# Redesigning a nanobody against a Bacteroidales PIN domain

A phenylalanine sits on a helix of this PIN domain-containing protein from Bacteroidales, offering an aromatic surface among largely polar neighbors. The binder modelled against this site is a nanobody.

Target sequence: MRYYLDTNVLIFFLLDNDQLSTDVFEIINDYSNSFYVSSIVVKEIIHLHKRGIIKESRFKTANDILSAIKKAGIEIKPLNEYHLIKYAEMIIPVHEHNDPNDHVIIAQAISDQMPIVSSDHQFKHYTHQGLNFIFNKR

Starting nanobody: QLQLVESGGGLVQAGGSLRLSCTASGSDLDMGWFRQGPGKEREFVAVILLSSGKEYYVDSVKGRFTISRDNAKNTLYLQMNSLKSEDTAVYYCAARRLEDYFFNYWGKGTRVTVSS

The predicted pose of the binder on its target:
């Protein structure tokens, strides 16, 4: 099966498997599965690195992050017109969830008909709009 | 070269118990057990992380199987209790180095057959 990972789950997969729930750990270690991240997720992890939030000695440059994603067998999926059309049509509950990057990542997952793995329980608000949400309980 | 050698497989009646062992020729490894049943793809069974000692189990074995490690002997164990016919598989010891993301090192496997 094909899965999107959000930014935090990507970080947990690469750097801190202790933060993965048992069911997410099982999904990641089933090698019949394929894993994908939005280009927006890649932008976010690079941004966190530039801010000094990612404390990993193996990641000295942004290119080290990109290499780790590739070495982990994770495919980067660019944002496209169909994803943006879904984002424009999506009903966003701004009082519960006000993160524009998450909104786009969710729209991409819905548009591509792929489940997304996330630690953010607010993703539940999009399941009635076609999001298949897999919760990583930390 | 990292080598993993399994032992302890065999024929056992349903409801019985078996203990698998795996000796590693190296250290600083996350280690675990995977299995492949007849006509099935290989699946995750249990893993123990070196850094924290955190244990992961596939749901179908949770409460019945216990993974453990003796670091002094570089030996991984799987205690399998309340065995069921669906546990029939070749069990593989697997390891990864701490810088790796996949379990890249595999033993030859040990066969477990659970008879009714």
């Amino acid at each position: 099966m094909r899965y999107y990972l959000d930014t935090n789950v990507l970080i947990f997969f690469l750097l801190d498997n202790d933060q993965l729930s048992t069911d997410v750990f099982e999904i990641i270690n089933d090698y019949s599965n394929s894993f994908y991240v939005s280009s927006i997720v890649v932008k976010e992890i690079i941004h966190l690195h530039k801010r000094g939030i990612i404390k990993e000695s193996r990641f000295k440059t942004a290119n080290d992050i990109l290499s780790a994603i590739k070495k982990a067998g994770i495919e980067i999926k660019p944002l496209n017109e169909y994803h943006l059309i879904k984002y424009a049509e999506m009903i966003i509950p701004v009082h519960e969830h006000n993160d524009p990057n998450d909104h786009v990542i969710i729209a991409q997952a819905i548009s591509d008909q792929m489940p997304i793995v996330s630690s953010d329980h607010q993703f539940k608000h999009y399941t009635h709009q076609g999001l298949n949400f897999i919760f990583n309980k930390r | 070269q990292l080598q993993l050698v399994e032992s302890g497989g065999g024929l056992v009646q349903a409801g019985g118990s078996l203990r698998l062992s795996c000796t590693a020729s190296g250290s600083d490894l996350d280690m675990g057990w995977f299995r492949q049943g007849p006509g099935k793809e290989r699946e995750f069974v249990a893993v123990i992380l070196l850094s924290s000692g955190k244990e992961y189990y596939v749901d179908s074995v949770k409460g019945r199987f216990t993974i453990s490690r003796d670091n002094a002997k570089n030996t991984l164990y799987l205690q399998m209790n309340s065995l069921k016919s669906e546990d029939t598989a070749v069990y593989y010891c697997a390891a990864r180095r701490l810088e790796d993301y996949f379990f890249n090192y595999w033993g030859k496997g040990t066969r477990v057959t659970v008879s009714s």

All structures and binding outcomes here are computed estimates, and none has been measured. Residues are numbered sequentially along each chain, not by an antibody scheme.

In the starting model, the binder's F44, V47 and Y56 gather around that phenylalanine, target F25. Binder L49, S52, K54 and R96 meet the target's polar N17 and D18. Binder residues 100 to 103 run from target K71 and A72 across to target Y31. Each mutant is made from the best design so far and compared with it.

1. Is predicted binding worse or better with S to M at position 51 and D to I at position 100? Worse. Binder S51 only grazes target D18, but binder D100 forms a salt bridge with target K71, which isoleucine cannot make. That loss is a plausible cause, though the replacements come together and the mutant cannot be placed reliably on the target.

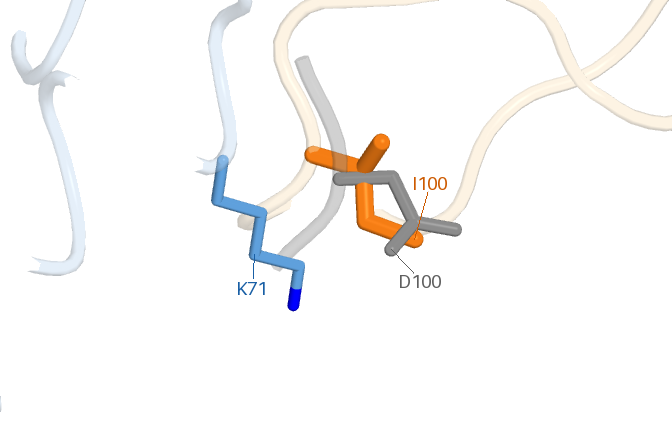
D to I at position 100, laid onto the earlier pose, with the old side chain gray, the new one orange and target K71 blue. Dashes in these pictures mark polar contacts in a single prediction; the text follows the consensus of the predictions, so the two can differ.

2. What do L to E at position 49 and D to S at position 100 do to binding? They are predicted to impair it. Glutamate brings a negative charge to where binder L49 rests against target N17, beside the acidic D18, while serine gives up the charge that pairs with target K71. Either could hurt, and there is no dependable pose to tell them apart.

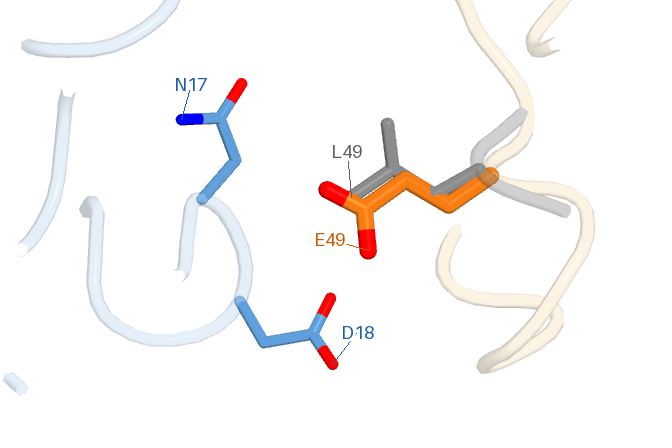
L to E at position 49, laid onto the earlier pose near target N17 and D18.

3. Does the mutant with V to A at position 47 and Y to N at position 56 gain or lose affinity? It loses predicted affinity. Both original residues lie against target F25, and binder Y56 also touches target T22 and hydrogen-bonds to the backbone of target N17 and L20. The new arrangement is uncertain, but smaller side chains probably cover this patch less well.

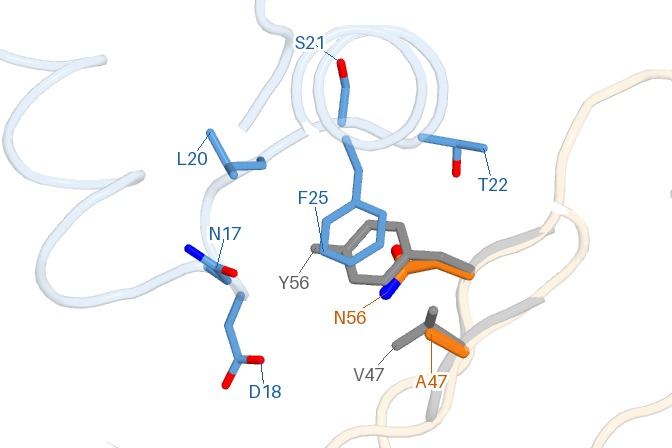
V to A at position 47 and Y to N at position 56, laid onto the earlier pose near target N17, L20, T22 and F25.

4. Is modelled binding better after Y to T at position 56 and Y to V at position 101, or not? No, it is worse. Binder Y101 normally nestles against target L14, K71 and A72, so this mutant removes large rings from separate parts of the interface. Short, branched side chains may lack the reach, although no trustworthy pose emerges to show it.

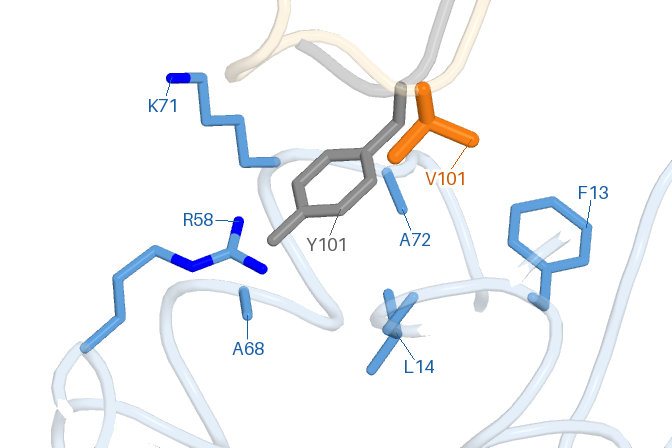
Y to V at position 101, with target L14, K71 and A72.

5. Is predicted binding worse or better with L to I at position 49 alone? Worse. Isoleucine matches leucine in size and greasiness but branches closer to the backbone. Leucine's fit against target N17 may therefore depend on shape, though the mutant's own contacts are too uncertain to read.

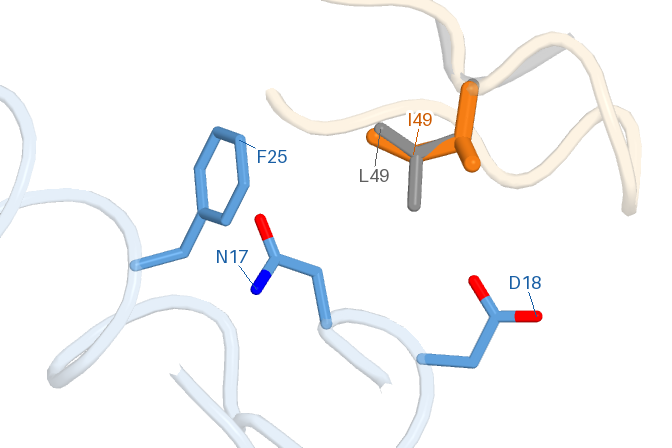
L to I at position 49, with target N17, D18 and F25.

6. What does Y to R at position 101 do to binding? It is expected to weaken it, so the starting design stays. The tyrosine lies on target L14, K71 and A72, and a flexible, positive side chain may suit this nonpolar patch beside a lysine poorly. The model gives no firm placement for the arginine.

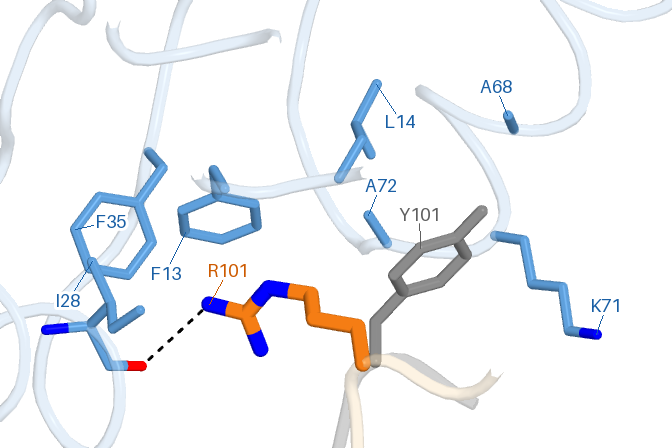
Y to R at position 101, with target L14, A68, K71 and A72.

7. Does the mutant with F to R at position 102 gain or lose affinity? It gains a great deal of predicted affinity and becomes the best design so far. Binder F102 lies against target Y31, A72 and G73. Arginine keeps contact with Y31 and A72, reaches target F13 and hydrogen-bonds to the backbone of target I28. Its long stem apparently preserves packing while its tip supplies a donor that phenylalanine lacks. Nearby, binder E99 gains a backbone hydrogen bond to target K71, and binder Y101 a hydrogen bond to target R58.

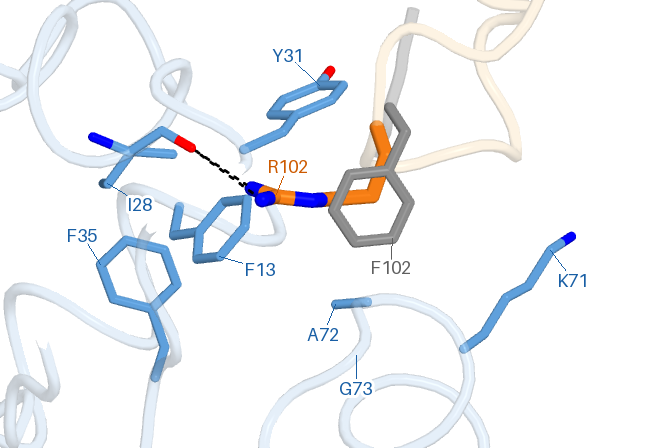
F to R at position 102, with target F13, I28, Y31 and A72.

8. Is modelled binding better after L to W at position 50 and N to R at position 104, or not? Better, yes, and both replacements are carried forward. Position 50 has no lasting contact with the target before or after. Binder R104 hydrogen-bonds to the backbone of target K71, where asparagine made no stable contact, although binder R102 slips off target Y31. The new bond is the likelier explanation, but an indirect effect of tryptophan remains possible.

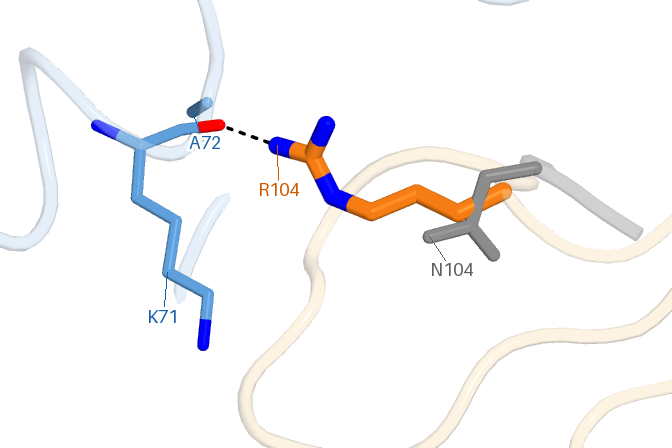
N to R at position 104, with target K71 and A72.

9. Is predicted binding worse or better with Y to M at position 56 and Y to G at position 101? Far worse. Methionine still covers target T22 and F25 but loses the bonds to the target backbone. Glycine gives up the ring's packing and its bond to target R58, merely brushing target F13 and A72. Binder E99 also loses its bond to target K71, while binder R102 regains target Y31. Both missing tyrosines may contribute.

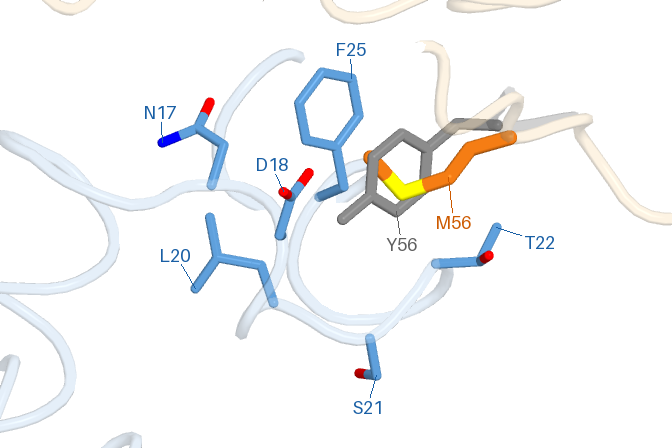
Y to M at position 56, with target N17, L20, T22 and F25.

10. What does E to S at position 99 do to binding? It impairs predicted binding. The backbone hydrogen bond to target K71 survives, while binder L49 loses touch with target D18 and binder R102 returns to target Y31. These contacts do not clearly explain the result. Glutamate's charge may be useful near the target's positive R58 and K71.

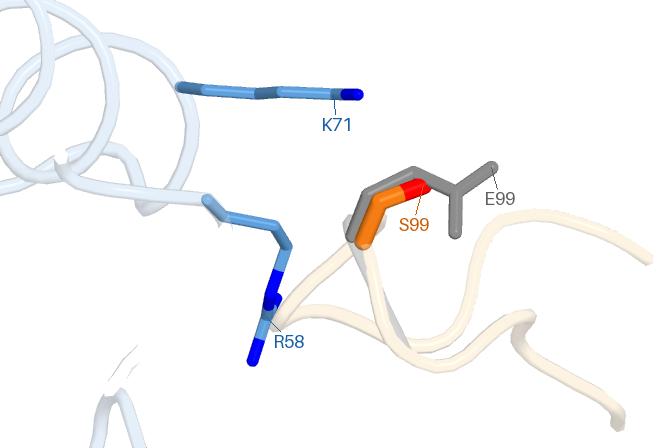
E to S at position 99, with target R58 and K71.

11. Does the mutant with Y to M at position 56 and R to S at position 96 gain or lose affinity? Its predicted affinity falls steeply. Methionine again keeps the packing without the backbone bonds, and serine drops the hydrogen bond from binder R96 to target N17. New contacts from binder K54 to the target's L20 backbone and binder F103 to target F25 do not compensate. The polar links around target N17 seem important, though neither replacement is tested alone.

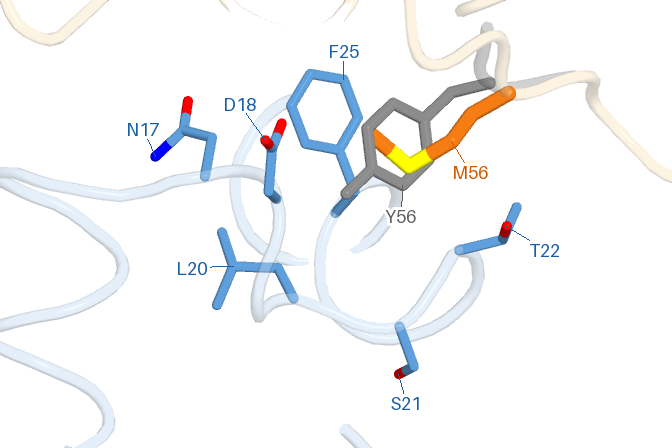
Y to M at position 56, beside target N17, D18, L20 and F25.

12. Is modelled binding better after L to W at position 49 and Y to F at position 56, or not? No, it is much worse. Tryptophan lies against target N17 and F25 and hydrogen-bonds to target D18, but phenylalanine, lacking tyrosine's hydroxyl, only skims N17 and D18. Binder S52 and K54 lose their bonds to target D18, and binder D100 loses its salt bridge. The bulky tryptophan may be making contacts at its neighbors' expense.

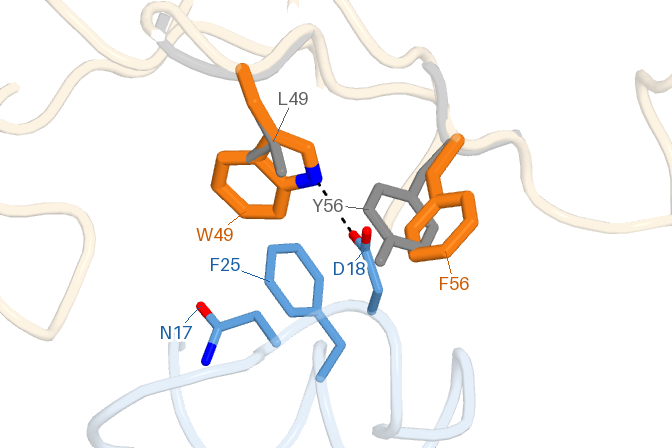
L to W at position 49 and Y to F at position 56, with the old binder laid onto the new pose near target N17, D18 and F25.

13. Is predicted binding worse or better with L to S at position 49 and S to A at position 52? Worse by a wide margin. Neither new residue holds on to the target, so leucine's packing on target N17 and D18 disappears along with serine's hydrogen bond to D18. Binder Y56 now bonds to D18 and leaves target L20 and T22, suggesting that these neighbors help position it.

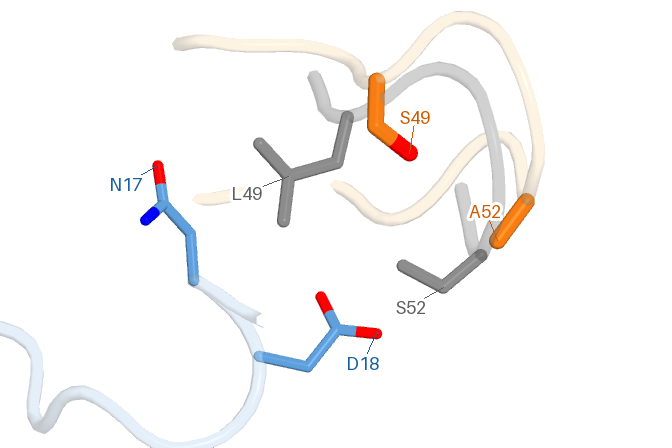
L to S at position 49 and S to A at position 52, with target N17 and D18.

14. What do L to N at position 49 and F to T at position 103 do to binding? They are predicted to impair it severely. Asparagine replaces a nonpolar side chain lying on target N17 and D18. Binder F103 makes a backbone hydrogen bond to target Y31, which threonine could in principle keep. With no reliable model of this complex, the cause stays open.

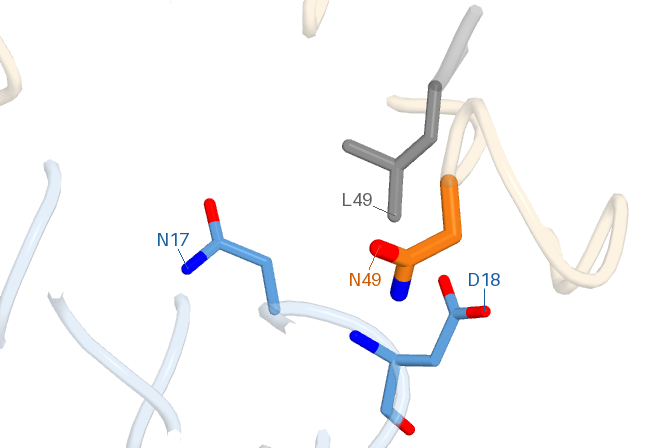
L to N at position 49, with target N17 and D18.

15. Does the mutant with Y to G at position 56 and E to Q at position 99 gain or lose affinity? It loses predicted affinity. Glycine gives up tyrosine's hydrogen bonds and hardly reaches target F25 and E26, while glutamine loses the backbone bond to target K71 and just grazes target R58. Binder F44 moves from target F25 to N29, and binder L49 meets F25, which suggests that the interface slides.

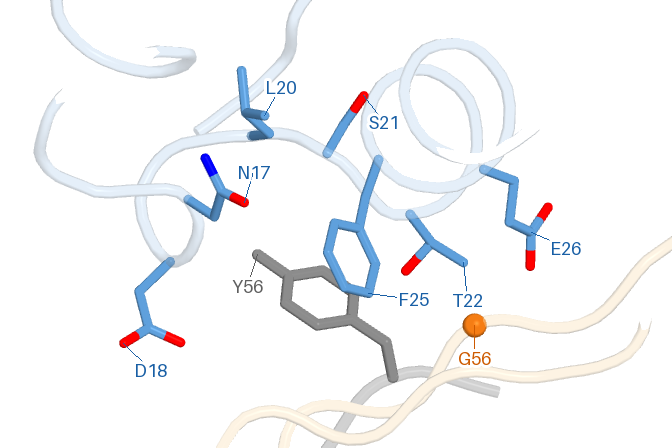
Y to G at position 56, with target N17, L20, T22, F25 and E26.

The best design overall carries L to W at position 50, F to R at position 102 and N to R at position 104. It is predicted to bind far better than the start, and its interface is modelled with confidence.

Final nanobody: QLQLVESGGGLVQAGGSLRLSCTASGSDLDMGWFRQGPGKEREFVAVILWSSGKEYYVDSVKGRFTISRDNAKNTLYLQMNSLKSEDTAVYYCAARRLEDYRFRYWGKGTRVTVSS

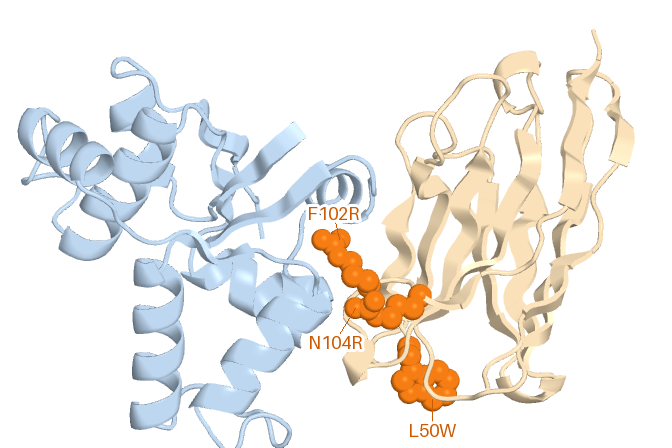
The final complex, with the target pale blue, the binder pale orange and the side chains that differ from the start as orange spheres.

What does this target want from a binder? The predictions favor long side chains that donate hydrogen bonds to its backbone. The clearest case is arginine at binder position 102, reaching target I28 and, in the final model, A72. Arginine at 104 fits the same pattern, though it is only tested alongside W50.

They also favor keeping leucine at 49 against target N17 and D18, tyrosine at 101 on the patch around target L14 and A72, and glutamate at 99. Paired replacements give less direct support for the binder's Y56, which combines packing on target F25 with backbone bonding, and for its hydrogen-bonding S52 and R96, acidic D100, and hydrophobic V47 and F103. The changes they disfavor are trimming the interface tyrosines, reshaping position 49, removing donors around target N17 and D18, and neutralizing the binder's acids near target K71.